# An antibody Fv against UPF0235 protein GX455_09535

The binder covered a largely helical surface of UPF0235 protein GX455_09535, from Phycisphaerae. An acidic helix ran into a short turn and a mostly basic stretch, with another loop and helix alongside. All structures and binding effects here were computed, and none of the antibodies was made or assayed.

Target, possibly one domain of the protein: MIRSGSEQSDSPALLTVKVVPGSSRTQVAGKLGDMIKIKIAAPPEKGKANECLIDFLSETLGCRRHDIQLVRGQSQPVKQLQIAGLSLETIRQRLGLPNAD

Starting Fv: VH: QVQLVQSGAEVKKPGSSVKVSCKASGGTFSSFSISWVRQAPGQGLEWMGGISLKFRLRNYAQKFQGRVTITADESTSTAYMELSSLRSEDTAVYYCARRRVASRDDPNATANALYIWGQGTTVTVSS VL: QSALTQPASVSASPGQSITISCTGTSSDKDALPYVSWYQQHPGKAPKLLIFDVSNRRSGVSHRFSGSKSGNTASLTISGLQAEDEADYYCSSLGKSRALVFGTGTKVTVL

A model of the two together, with the target as the first chain:
Amino acid sequence: MIRSGSEQSDSPALLTVKVVPGSSRTQVAGKLGDMIKIKIAAPPEKGKANECLIDFLSETLGCRRHDIQLVRGQSQPVKQLQIAGLSLETIRQRLGLPNAD
Amino acid sequence: QVQLVQSGAEVKKPGSSVKVSCKASGGTFSSFSISWVRQAPGQGLEWMGGISLKFRLRNYAQKFQGRVTITADESTSTAYMELSSLRSEDTAVYYCARRRVASRDDPNATANALYIWGQGTTVTVSS
Amino acid sequence: QSALTQPASVSASPGQSITISCTGTSSDKDALPYVSWYQQHPGKAPKLLIFDVSNRRSGVSHRFSGSKSGNTASLTISGLQAEDEADYYCSSLGKSRALVFGTGTKVTVL
């Protein structure tokens, strides 16, 4: 589950993802507790999976690459990203996830 | 320079299907995102669906869910839109258009805009 | 699927300025920073003029400008010319990733 920054002025939404690199295709694979599991069709090598993740999120969320910042987990499977300009609700819908309960 | 060239006009009977092609030249087709937009005579633009080739994602407008299938053939650089169970109200011009995938070269632009459009394919469904 | 509301028509004389509004039916303002504007002459495919609210596509006249305030995006055409007579559409992403077009505005140059 991400923490929305849109209800506070200028605060970006915080998205926690679990990345599974080396997959045959890139896709949202569902929720894992408060995290979003994303399969990445890129080798696990440093940088390649992160670039694919950012490209995927940019296209899927309809935001600029500049609006997405990888803030934790550069080299780890669990990553935190800040996403400017979108509410948590919009992010969930564009990722094909159910609304928070 | 990317160009999109669509297949020619079609006349169809109600209940049949139509498959419109959209051939790309230039650019790297495997990285394209293609949308399909239709326009009935005298009406506005209506998004039908799209495909991201880089991510193999398909998304369809709810109105067309179950009737529209969007595919692509990377070996021929061609996208397709198939609309089944045609009705007279499906008479329209059908456009393919390329969304830009976000890139490091233009990190301040989204991939939302339809930058390059095909010439349109007129589909007439006569009763 | 939500629609973006535009005035059905706008007319003005050559040299005047006009503004076309594009208003969302929901209050989610996150979608409007990415509004695009298209021009369509009769019998032609639409042509992208403005993307991401205010960015002019290369080769588009500086007479076209875009802006946003709240849940409303606007296209302004200054110094109206005969060739500006066309249909104009806005678009943005909806919450479900569906691309949504506005209802369209016919511009008539008097």

Binder residues carry H: for the heavy chain or L: for the light chain, target residues have no prefix, and numbering is sequential along each chain. Initially, CDR-H2 lay against D55, F56 and E59, CDR-H3 reached from E51 to the G62–H66 stretch, and the light chain met D67, L86, S87, T90 and R94. Each round edited the template, the best design up to that point, and was compared with it.

## CDR-H3 and the light-chain loops

Round 1, H:A102G/L:L93K, ranked about level with the starting design, which remained the template. Removing the methyl group at H:102 reduced packing on R65 to a light touch. In CDR-L3, lysine lay against G62 and R94 but lacked leucine's backbone hydrogen bond to R94. Gains elsewhere, including a salt bridge from H:R99 to E59, may have compensated.

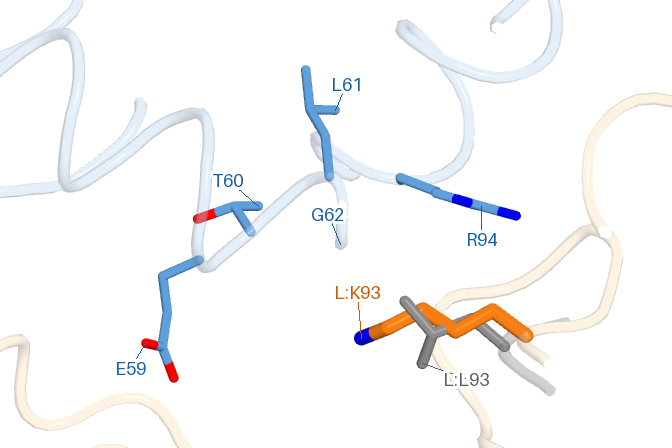
L:L93K near G62 and R94, with the old side chain in gray, the new one in orange and target residues in blue. Here and below, any dashes link polar atoms that lie close in one sampled model; a bond that most other predictions lack is treated as absent in the text.

In round 2, H:P107Y/H:N108H/H:N112G was predicted to bind far worse and was dropped. H:P107 had formed backbone-to-backbone hydrogen bonds with R65 and H66, whereas tyrosine only rested on H66. Neither H:H108 nor H:G112 kept a steady contact, so the bond from H:N112 to the G62 backbone also vanished. Proline's rigidity may have shaped the loop for backbone pairing, though the edits could not be judged separately.

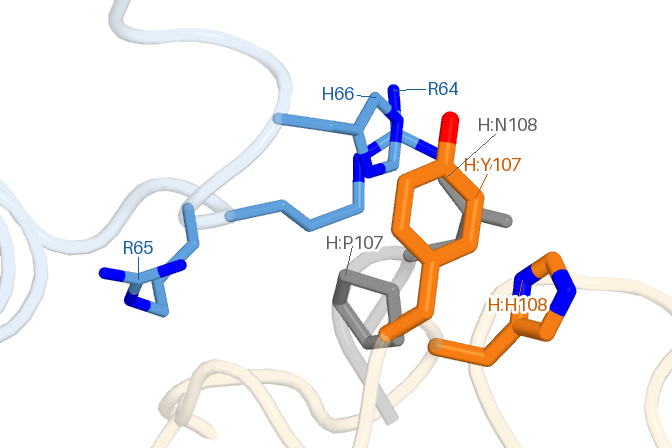
H:P107Y/H:N108H beside R64, R65 and H66.

Round 3, H:R104P/L:K95S, left the ranking essentially unchanged and was not kept. Proline gave up arginine's salt bridge with E51 and packed on E51 and R65, while L:95 stayed peripheral, near Q93 and R94. The E51 charge pair appeared dispensable.

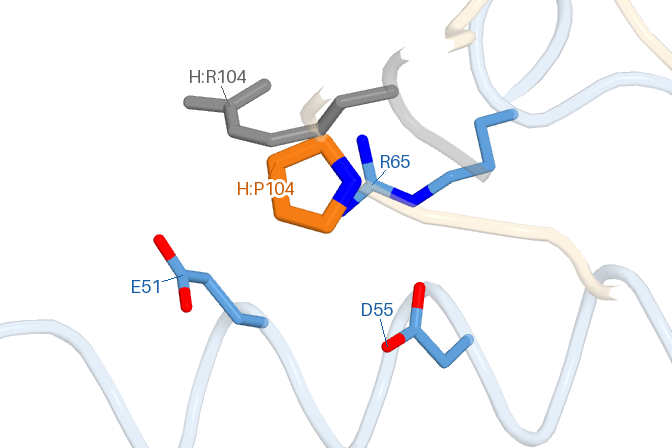
H:R104P with E51, D55 and R65.

With H:R56E/H:R104K/L:A31L, round 4 ranked higher and became the template. Lysine preserved the E51 salt bridge without arginine's packing. H:56 only grazed R25 before and after, and L:31 had no steady contact in either form. Glutamate may have suited the vicinity of R25 better than another positive charge, and L:D30 and L:Y34 gained packing on T90 and G62 respectively, but the contacts offered no clear explanation.

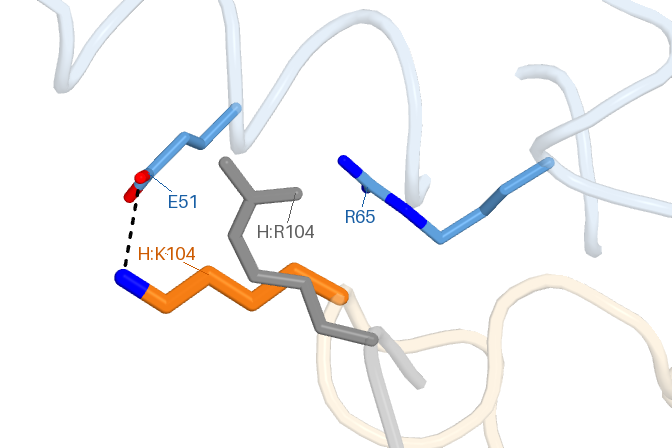
H:R104K with E51 and R65.

## The acidic helix and the G62 turn

Round 5, H:F55N/L:K29R/L:R97N, was a far poorer predicted binder and was discarded. The H:F55 ring had spanned T26, D55, F56 and E59; the smaller, polar asparagine packed only on F56 and hydrogen-bonded to E59. Shortening L:R97 preserved contact with R94 but lost T60, and L:29 remained unengaged. Reduced packing at H:55 and L:97 was a plausible cause.

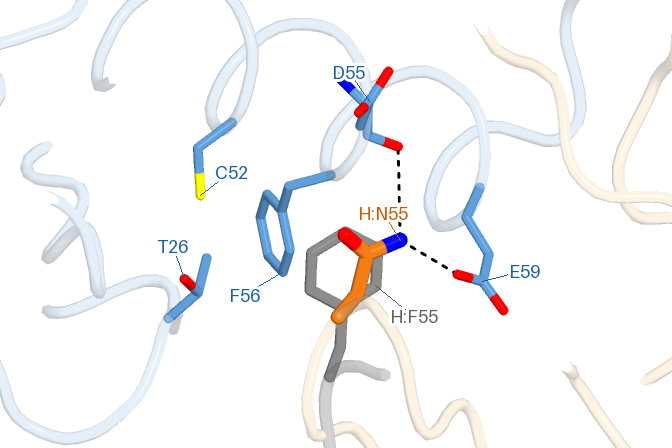
H:F55N among T26, D55, F56 and E59.

Round 6 introduced H:A111P/L:P33A, which was predicted to bind better and was carried into the template. Alanine at H:111 had merely brushed E59, while proline settled against S58 and G62. Its ring probably suited the space beside the glycine and may have stiffened CDR-H3. L:A33 made only faint contact with G85 and L86, and L:K29 gained a salt bridge with E89. Neither edit was tested alone.

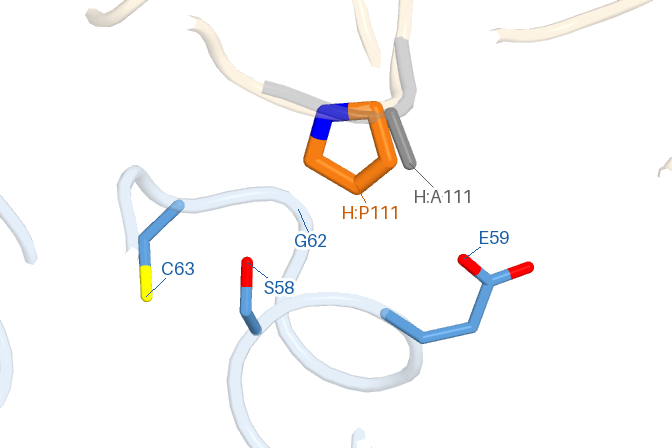
H:A111P beside S58, E59, G62 and C63.

Round 7, H:S103N/L:S96D, made no appreciable difference to the ranking, so the template stood. H:103 still only skimmed R65, and L:96 had no steady contact. The bridge from L:K29 to E89 disappeared at no evident cost.

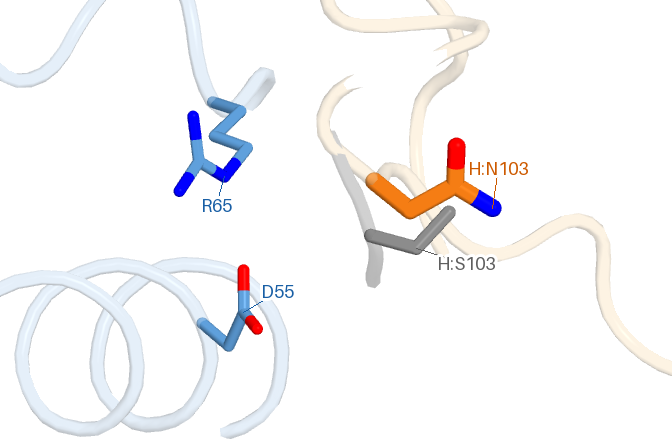
H:S103N near D55 and R65.

## The basic stretch and the light-chain contacts

In round 8, H:N108D/L:A33P ranked worse and was rejected. Aspartate replaced asparagine's packing on H66 with a hydrogen bond, and the restored L:P33 just reached G85. H:T110 lost its packing on G62, C63 and R64, while L:D52 gained a salt bridge with R64. The new polar contacts may not have made up for a looser fit along the turn.

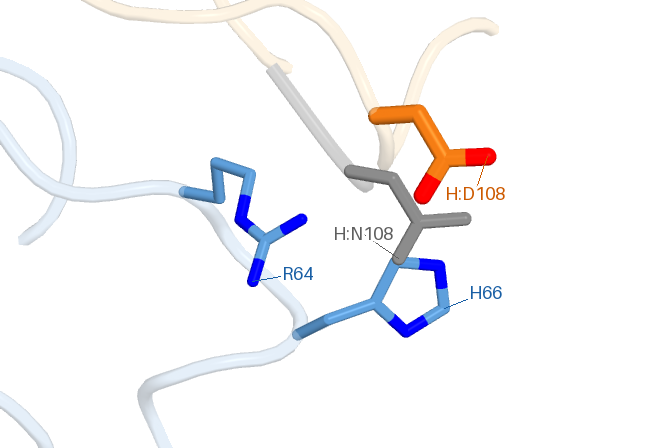
H:N108D beside R64 and H66.

H:N112Y/L:L93Q, in round 9, also ranked lower and was set aside. Tyrosine still lay on G62 but lost asparagine's hydrogen bond to its backbone. Glutamine likewise stayed against R94 without leucine's backbone bond, and H:T110 again left the turn. Since L:93 had lost that bond harmlessly in round 1, the bulky ring at H:112 was the likelier cause.

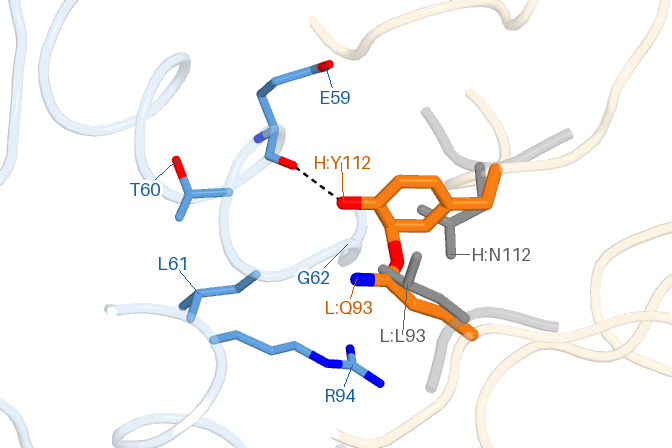
L:L93Q/H:N112Y around E59, T60, G62 and R94.

Round 10, H:S103I/L:D30N, was predicted to bind worse and was not adopted. Isoleucine barely reached R65. In CDR-L1, asparagine kept the hydrogen bonds to S87 and T90 and added one to the G85 backbone, but its packing narrowed to L86. H:P111 also lost S58. A charged aspartate may have accepted hydrogen bonds more strongly here, though the contacts did not settle the cause.

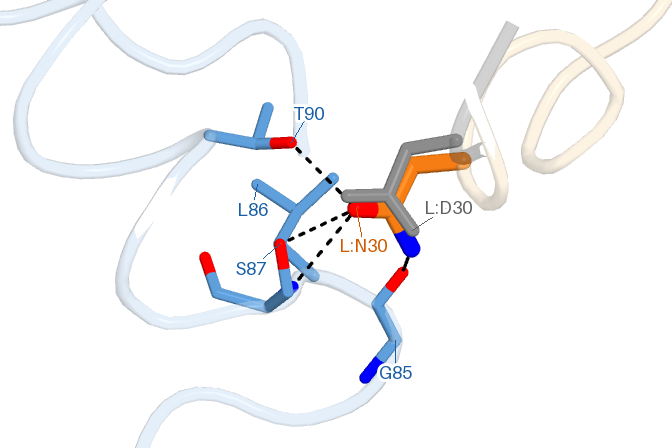
L:D30N with G85, L86, S87 and T90.

## The F56 patch and the rim around R64

Round 11 combined H:F55L/L:Y34R/L:R97P, ranked far lower and was dropped. Leucine covered D55, F56 and E59 but missed T26. L:Y34 had packed on C63 and R64 and hydrogen-bonded to D67; arginine formed a salt bridge with D67 but brought a positive charge close to R64. L:P97 lost both R94 and the hydrogen bond to the T60 backbone. Any of these losses, or that of the H:T110 packing, could have contributed.

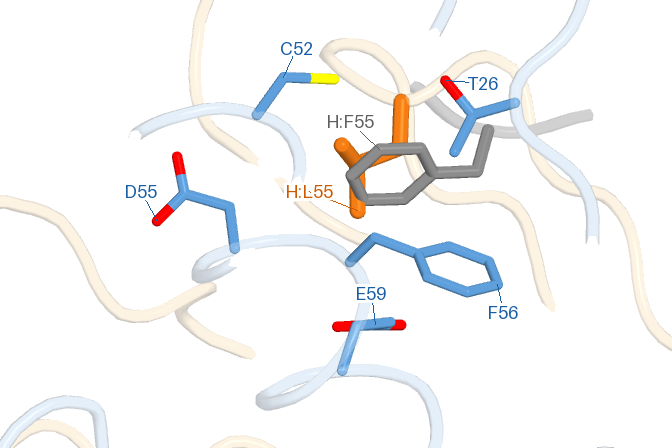
H:F55L among T26, D55, F56 and E59.

Round 12, H:F55Y/L:K29S, was neither a better nor a poorer predicted binder, and the template stayed. Tyrosine retained packing on T26, F56 and E59 and added a hydrogen bond to the F56 backbone. Serine gave up the E89 salt bridge, and H:K54 lost its bridge to D55. Keeping an aromatic ring seemed to matter more than either charge pair.

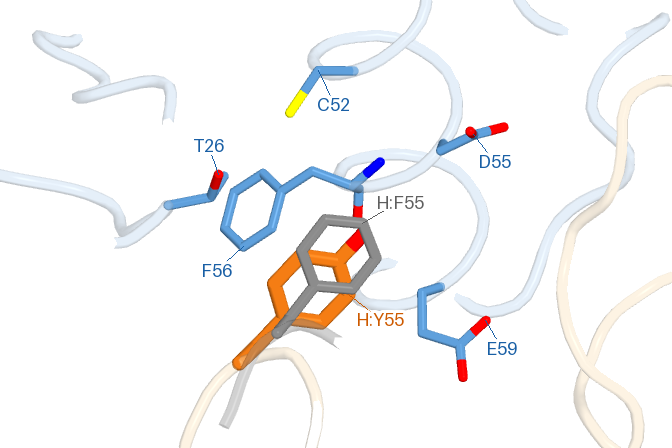
H:F55Y with T26, D55, F56 and E59.

In round 13, H:N108D/H:T110S/L:K29I ranked about the same as the template and was not retained. Aspartate only grazed H66, serine lost threonine's packing along the turn, and isoleucine could not pair with E89. H:N112 also lost its G62 hydrogen bond. New packing on E59 and C63 may have compensated, which suggested that neither H:N108D nor the loss of H:T110 contacts fully explained round 8.

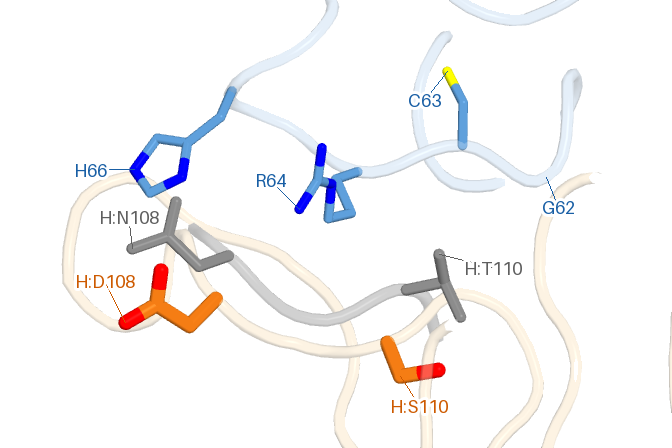
H:T110S/H:N108D along G62, C63, R64 and H66.

Round 14, H:A109F/L:D52T, was a poorer predicted binder and was discarded. Both positions went from brushing R64 to packing on it, but H:P107 lost its backbone bonds with R65 and H66, and H:S33 lost its bond to E59. The phenyl ring may have displaced CDR-H3, and removing an acid near R64 may also have hurt.

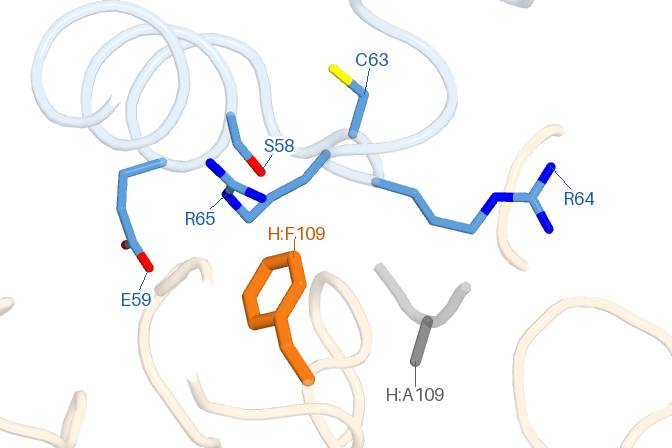
H:A109F near C63, R64 and R65, with the old binder laid onto the new pose.

H:S103T/L:Y34R ranked worse in round 15 and was rejected. Threonine had no steady contact. Arginine packed on C63, paired with D67 and bonded to the A84 backbone, yet again sat close to R64. H:P107 lost its bond with H66, and H:T110 left G62 and C63. As in round 11, repulsion from R64 may have outweighed the salt bridge.

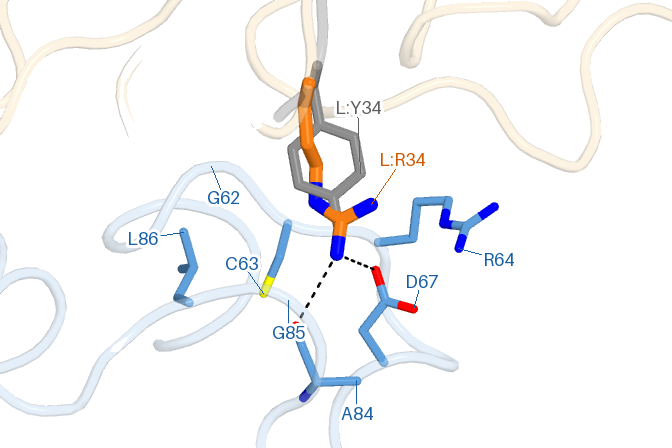
L:Y34R among C63, R64, D67 and A84.

## The D55–G62 face and the R94 helix

Round 16, H:F55Y/H:N112R/L:L93V, was predicted to bind far worse and was dropped. Tyrosine kept the phenylalanine's contacts, and valine kept leucine's. Arginine at H:112 exchanged the G62 backbone bond for one to the E59 backbone, while H:S33 lost E59 and H:T110 lost G62 and C63. With H:F55Y tolerated in round 12, suspicion fell mainly on the long, charged arginine.

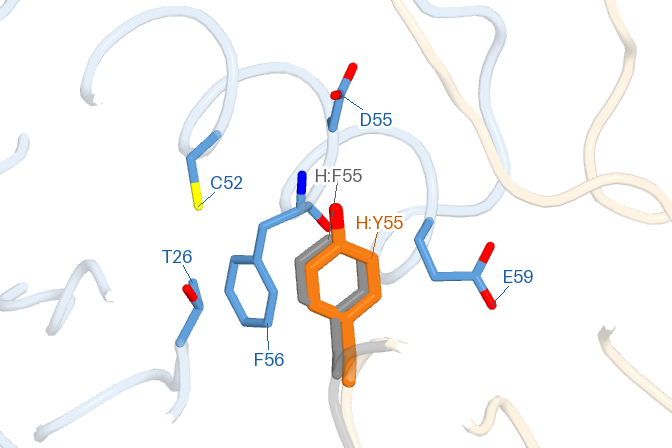
H:F55Y against T26, D55, F56 and E59.

Round 17, H:K54R/L:A33T, ranked on a par with the template and was not kept. Arginine maintained the D55 salt bridge and added packing, while threonine packed on G85 and bonded to its backbone. Lost contacts at H:T110 and H:P111 may have offset these gains.

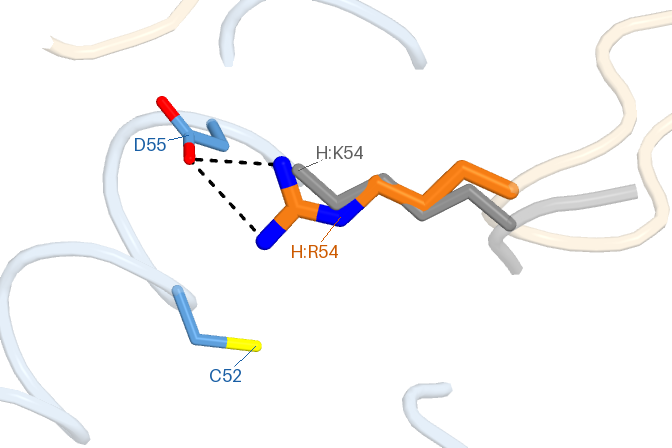
H:K54R beside C52 and D55.

In round 18, H:N108K/L:K95S showed no clear change in predicted binding, leaving the template in place. Lysine packed on H66 as asparagine had. L:S95 stayed against Q93 but lost the salt bridge that L:K95 had by then formed with E89. L:K29 lost its bridge too, again suggesting that E89 contributed little.

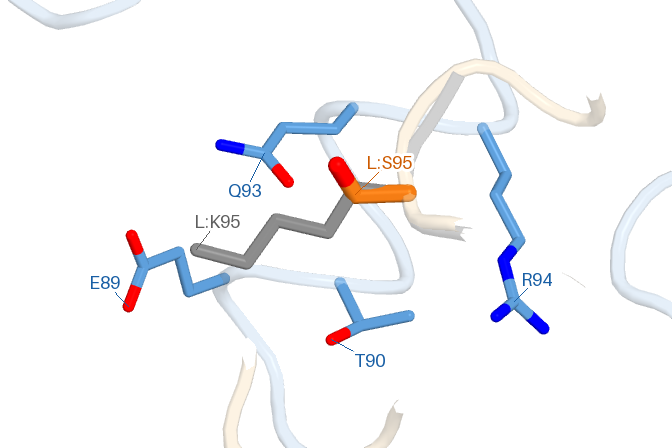
L:K95S near E89, T90, Q93 and R94.

## What the target wants from a binder

The best design came from round 6 and carried H:R56E/H:R104K/H:A111P/L:A31L/L:P33A. It ranked far higher than the start, with a confidently predicted interface.

Final Fv: VH: QVQLVQSGAEVKKPGSSVKVSCKASGGTFSSFSISWVRQAPGQGLEWMGGISLKFELRNYAQKFQGRVTITADESTSTAYMELSSLRSEDTAVYYCARRRVASKDDPNATPNALYIWGQGTTVTVSS VL: QSALTQPASVSASPGQSITISCTGTSSDKDLLAYVSWYQQHPGKAPKLLIFDVSNRRSGVSHRFSGSKSGNTASLTISGLQAEDEADYYCSSLGKSRALVFGTGTKVTVL

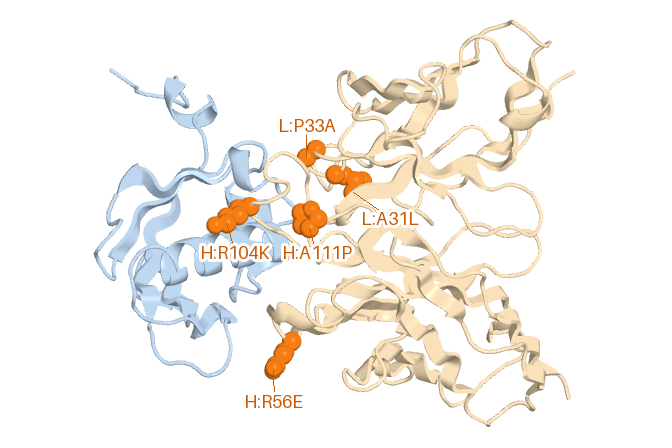
The final complex, with the target in pale blue, the binder in pale orange and side chains that differ from the start as orange spheres.

Because edits always came in groups, preferences at single positions remained inferences. On the acidic helix, the predictions favored an aromatic ring, phenylalanine or tyrosine, at H:55 over T26 and F56, with H:S33, H:S52 and H:R99 supplying polar partners for E59. Along S58–H66 they favored a close-fitting CDR-H3: proline at H:107 for backbone pairing, proline at H:111 and a compact asparagine at H:112. In the light chain they favored tyrosine at L:34 beside R64 and D67, aspartate at L:30 against S87 and T90, and a long arginine at L:97 spanning T60 and R94.

The predictions disfavored designs with a nonaromatic H:55, glycine or a large residue at H:112, a bulky ring at H:109, or arginine at L:34. Salt bridges to E51, D55 and E89 could be lost with little predicted effect, whereas every design that broke backbone pairing between H:P107 and R65 or H66 ranked lower.